A phenylalanine on one of the target's helices lay in the middle of the site, with side chains from two binder helices gathered around its ring. The target was a gene transfer agent family protein from Alphaproteobacteria, and the starting design was a 63-residue minibinder.

Target sequence: MQPEAPSHRQFFGDRERAFSLPPELIVELERITGAGIGGLCRRLFSGDFHHREIIETIRLGLIGGGENPEPAAALIAAYAANRPLAETYPLAVAILETAWFGQSQEQANG

Starting binder sequence: DMERGMRFGLRMFRAEMAEDPNDPVVDEIQRLLERQLERYGDEFPELREQILEAFEELRRRRQ

Folding the sequences together gives this model.
Amino acid sequence: MQPEAPSHRQFFGDRERAFSLPPELIVELERITGAGIGGLCRRLFSGDFHHREIIETIRLGLIGGGENPEPAAALIAAYAANRPLAETYPLAVAILETAWFGQSQEQANG
Amino acid sequence: DMERGMRFGLRMFRAEMAEDPNDPVVDEIQRLLERQLERYGDEFPELREQILEAFEELRRRRQ
């Protein structure tokens, strides 16, 4: 049995990478942020979010996309944690949007 | 760039309205989108028009 979760693909750091939030990682995101996934999505789109919510969405997205936890943390440190929110916020939104609605064909923006 | 967030919000608004236009969550999303229009609507005129049209659709569904 091989379930296929939807994924968002985007250039991140030094190459194109997959980001995905299967159900167990959604649960982990909820646990880490203290927010239900619906409320988290609403906070993200409205701009009323905590920095941790951005960062953890991306980190767990990398893990769901196939990265091991230690490389995922290294990628966050290198390419997200100290970057302007103008760069990291759209990625976090894209990951949540894909988890909510399924995979998008709009990969050329950016 | 907040355009991505506003598009996500619009998609959520339409999805929730399609499920149940009278669910309080629809009103909550509408309020959040109204705040985003106030802040960023002039930067994204096409998106502003799409959001306002979705608000009109909500009114039609609530007859």

All structures and effects on binding described here were computed with a model, and none was measured. The central phenylalanine was the target's F45, in a helical stretch with C41, R42 and S46. Another helical stretch supplied P90, V93, E97 and F101. The binder's first helix reached both stretches, while its second lay along the one bearing F45. Each step made one substitution in the incumbent, the best binder so far, and was judged against it.

The first step, F8→K, made the binder far less likely to bind, by the model. F8, on the first helix, had rested among the target's C41, F45, V93, L96, E97 and F101, a largely nonpolar pocket. With lysine, the model found no reliable placement for the binder. Burying a charge in place of the ring was probably too costly, even with E97 nearby.

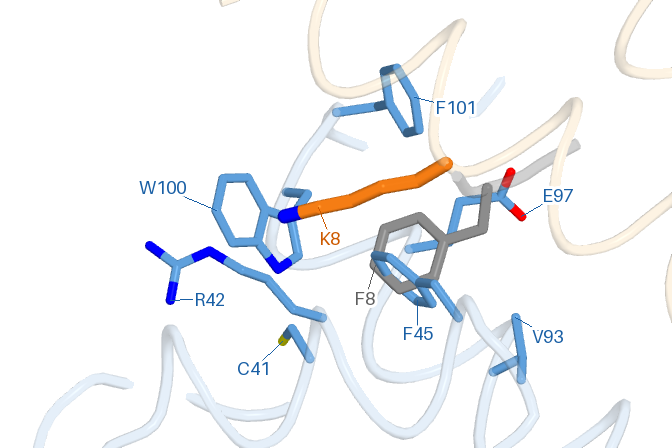
F8→K, with the old side chain in gray, the new one in orange, and target residues including F45, V93 and F101 in blue. Here and below, any dashes link polar atoms that lie close in one sampled model; a bond that most other predictions lack is treated as absent in the text.

V25→F, on the second helix, was expected to hurt badly. The valine had leaned against the target's R42, and the variant gave no dependable complex. An aromatic ring can stack on arginine, but this one may have been too bulky for the space.

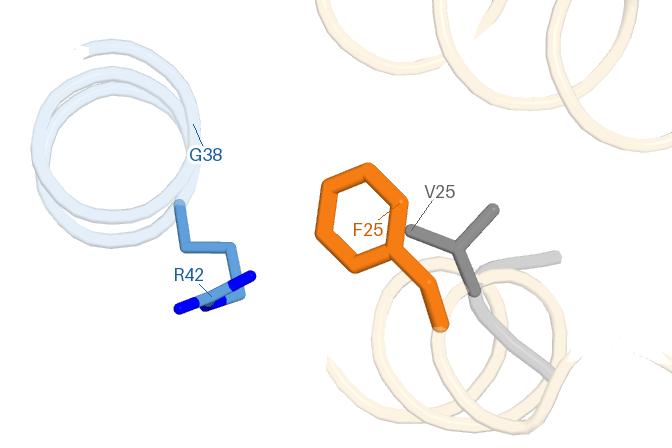
V25→F beside the target's G38 and R42.

With R4→A, the model rated binding more likely. On the first helix, R4 had touched the target's P90, V93 and A94 and formed a salt bridge with E97. Alanine kept only P90 and V93. The lost contacts did not explain the gain, though a small, helix-favoring residue may have suited this nonpolar patch better than a long, charged one. The variant became the incumbent.

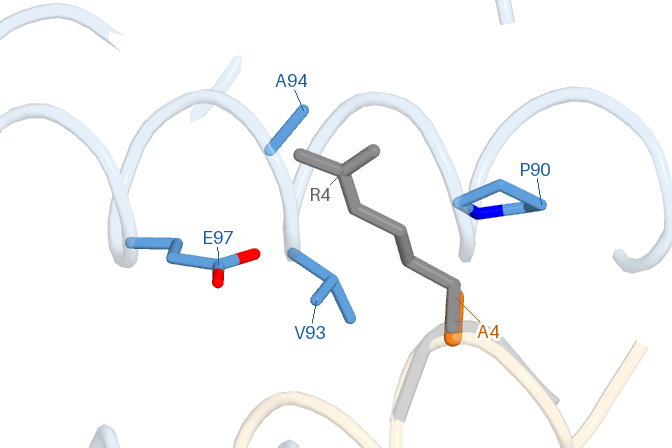
R4→A with the target's P90, V93, A94 and E97.

F8→H left the binder much less likely to bind, by the model. Histidine offered a ring to the pocket around the target's F45 and V93, but a smaller and more polar one, and no convincing complex emerged. Together with the lysine result, this suggested that the pocket favored a large hydrophobic side chain.

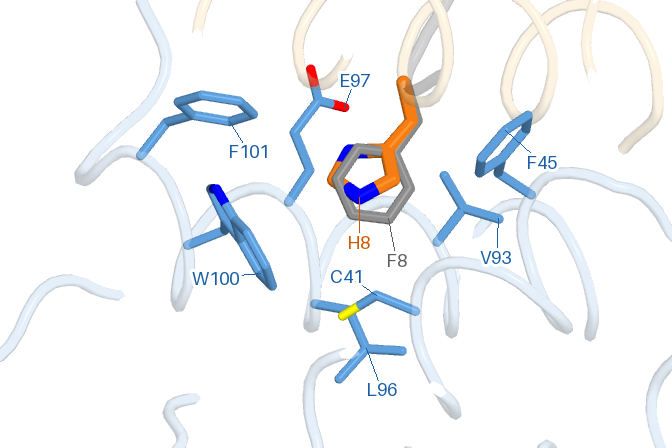
F8→H laid onto the earlier design's pose, among target residues including C41, F45, V93 and F101.

D1→S was expected to help, and it was carried forward. At the binder's nonhelical N-terminal tip, aspartate and serine alike only grazed the target's A86, Y89 and P90. The contacts therefore offered no explanation for the improvement.

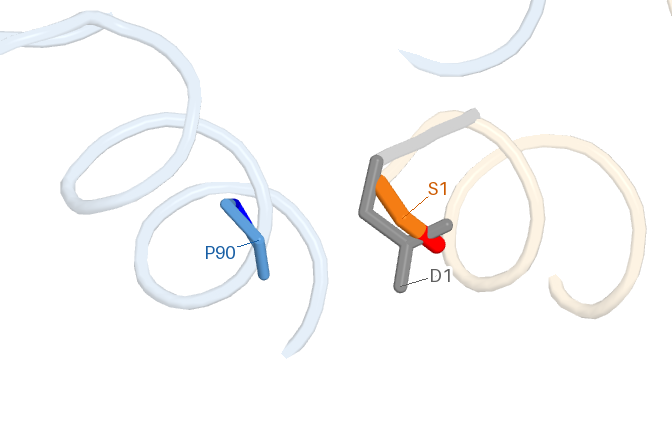
D1→S near the target's P90.

The next step, A15→I, was predicted to hurt severely. A15, on the first helix, had sat against the target's F101, and with isoleucine the binder could not be placed with confidence. Where a methyl group already reaches the partner, a larger, branched side chain can push the surfaces apart, which may have happened here.

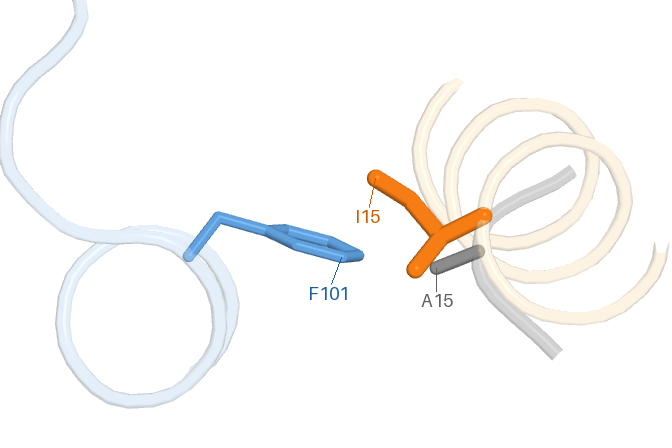
A15→I beside the target's F101.

Q36→L made binding more likely, by the model. On the second helix, Q36 had touched the target's S46 and hydrogen-bonded to the backbone of F45. Leucine gave up that bond but lay against both residues, and the binder's A4 made steadier contact with the target's V93. Nonpolar contact with F45 was apparently worth more than the hydrogen bond. L36 joined A4 and S1 in the incumbent.

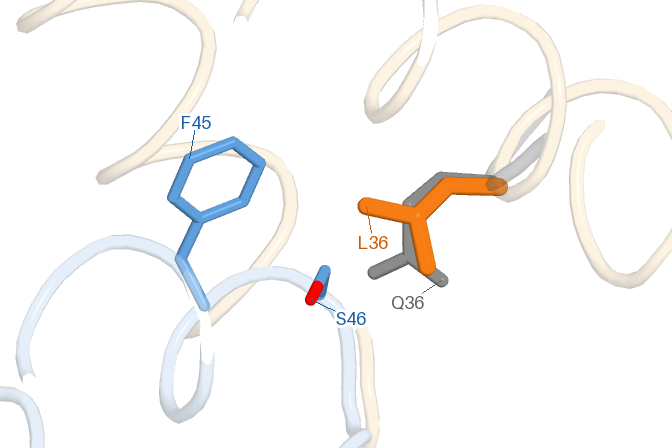
Q36→L with the target's F45 and S46.

For L32→S, the expected harm was large. L32, one turn earlier on the same helix, had spanned the target's R42, F45 and S46 in the incumbent, whereas serine touched only F45. The short side chain probably left too much of this surface uncovered.

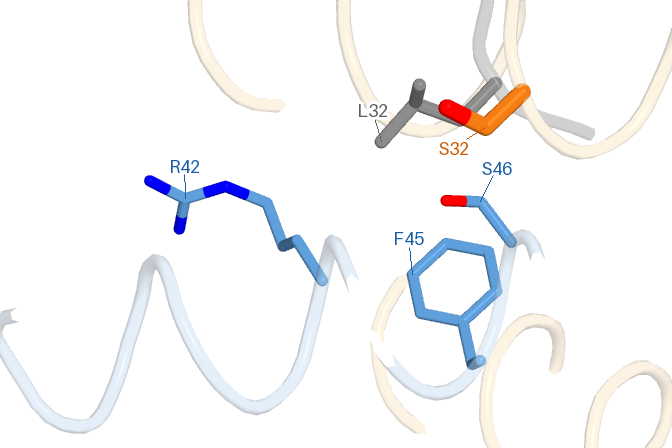
L32→S with the target's R42, F45 and S46.

L32→R, at the same position, was expected to help. Arginine retained contact with the target's R42, F45 and S46, reached R43, hydrogen-bonded to S46 and formed a salt bridge with D48 in the adjoining loop. Elsewhere, the binder's F8 gained contact with the target's W100. Arginine's hydrocarbon stem seemed to do the work of leucine while its guanidinium tip found polar partners. This variant took over as the incumbent.

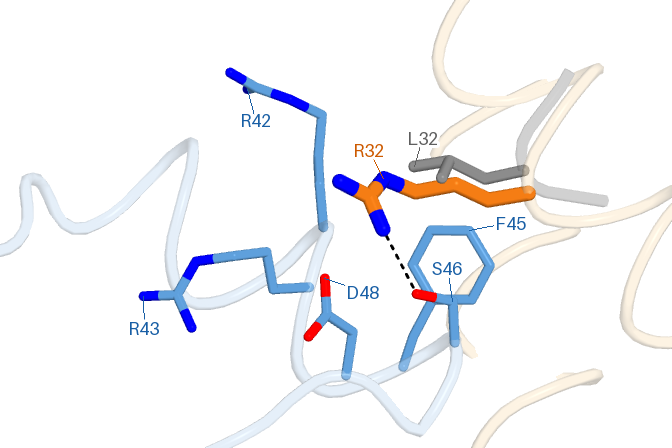
L32→R with the target's R42, R43, F45, S46 and D48.

After I29→Q, the binder was less likely to bind, by the model. I29, on the second helix, had touched both R42 and F45 of the target, and glutamine kept only R42. The binder's F8 also lost the target's W100, and its M12 lost R42. A polar amide was presumably a poor neighbor for F45, and the fit appeared to loosen across both helices.

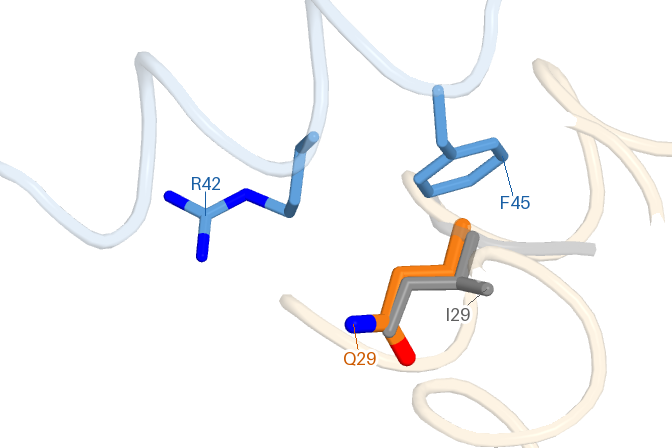
I29→Q with the target's R42 and F45.

The model expected E28→R to hurt greatly. E28, also on the second helix, had lain along the target's R42 and formed a salt bridge with it. The substitution removed that pairing and put two positive charges close together, so repulsion was the likely cause.

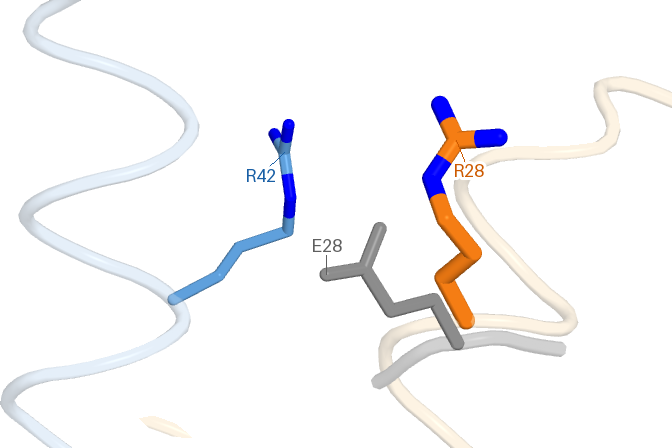
E28→R beside the target's R42.

L36→F lowered the modelled likelihood of binding. Phenylalanine still touched the target's S46 but lost leucine's contact with F45, and the binder's A4 slipped from the target's V93. Hydrophobicity alone was evidently insufficient at position 36, where leucine's size and shape seemed to fit F45 better than a rigid ring did.

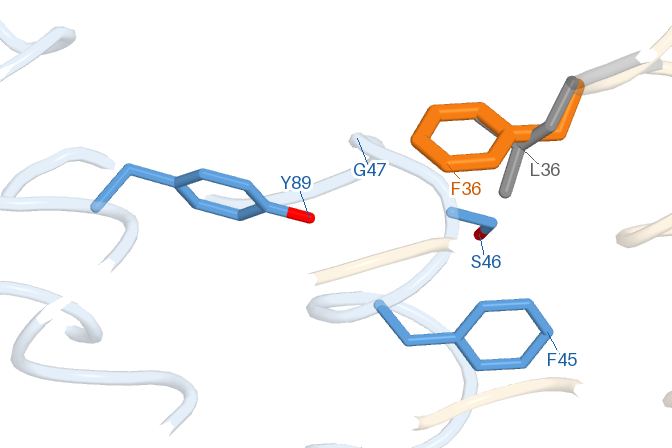
L36→F with the target's F45, S46, G47 and Y89.

R35→P was expected to make little difference, and the incumbent stayed. Neither residue made lasting contact with the target from this position on the second helix. Proline usually disrupts helices, so the neutral prediction was weak evidence that the fold would tolerate it.

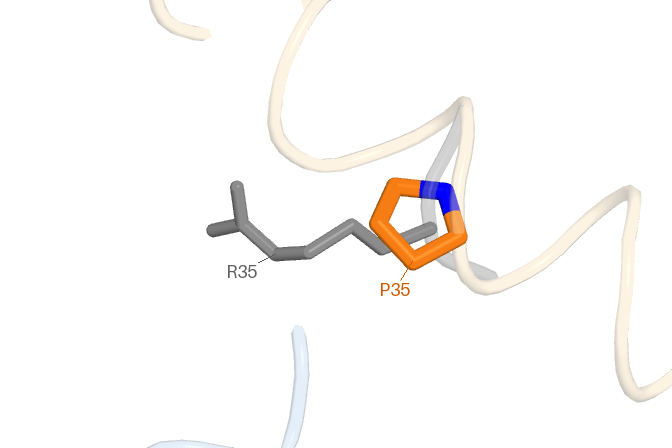
R35→P, with no target residue close enough to be drawn.

With G9→M, binding became far less likely, by the model. G9, on the first helix, had only brushed the target's F45, and the methionine variant had no trustworthy bound arrangement. Glycine's lack of a side chain may have left room for F45 to nestle between the binder's helices.

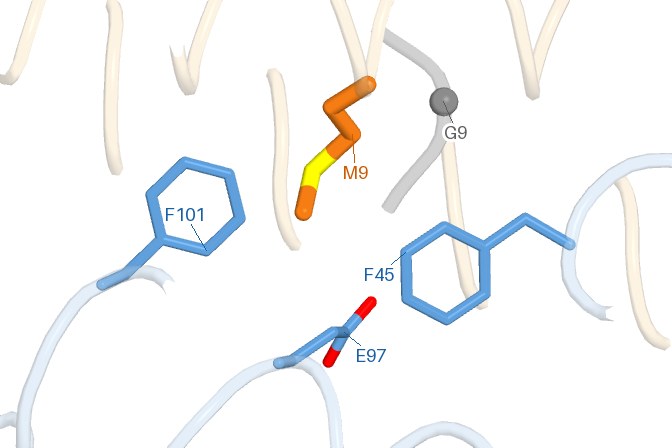
G9→M with the target's F45, E97 and F101.

R32→K was expected to hurt. Lysine kept the positive charge and the contacts with the target's R42, F45 and S46, but lost R43, the hydrogen bond to S46 and the salt bridge with D48. The binder's F8 also lost the target's W100. Charge alone did not reproduce arginine's effect, which probably depended on its longer reach and its broad, hydrogen-bonding tip.

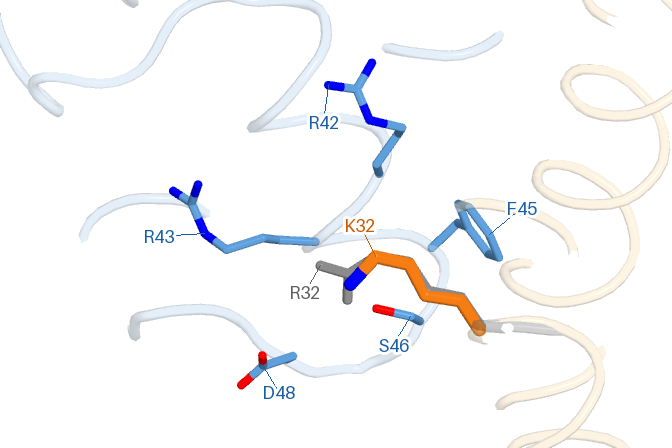
R32→K with the target's R42, R43, F45, S46 and D48.

E16→F made the binder far less likely to bind, by the model. E16, on the first helix, had made only glancing contact with the target's W100, and the variant yielded no credible complex. So light a contact did little to explain an effect this large.

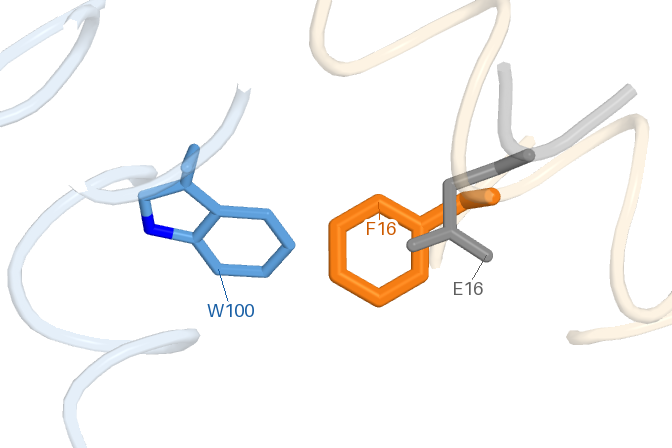
E16→F near the target's W100.

The best design overall was the incumbent carrying D1→S/R4→A/L32→R/Q36→L. By the model, it was far more likely to bind than the starting design, and its interface was predicted with confidence.

Final binder sequence: SMEAGMRFGLRMFRAEMAEDPNDPVVDEIQRRLERLLERYGDEFPELREQILEAFEELRRRRQ

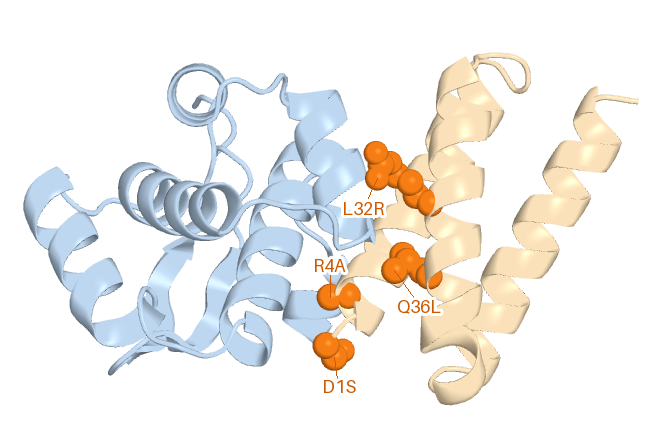
The final complex, with the target in pale blue, the binder in pale orange and the side chains that differ from the start as orange spheres.

For this target, the predictions favored a hydrophobic center around its F45. The binder's F8 filled the pocket running from F45 toward V93, W100 and F101, while isoleucine at 29 and leucine at 36 were preferred against F45 itself. The binder's M12 and L33 also touched F45, though neither was varied. Around that center, the favored design offered complementary charges: E28 for the target's R42, R32 for its S46 and D48, and the untested R11 for its E97. Small residues were preferred at binder positions 4, 9 and 15, as were valine at 25 and serine at 1.

The predictions argued against polar or charged side chains at 8 and 29, a positive charge at 28, and serine or lysine in place of arginine at 32. They also disfavored added bulk at 9, 15 and 25, and phenylalanine at 16 or 36, even though aromatic target residues lay near most of these positions.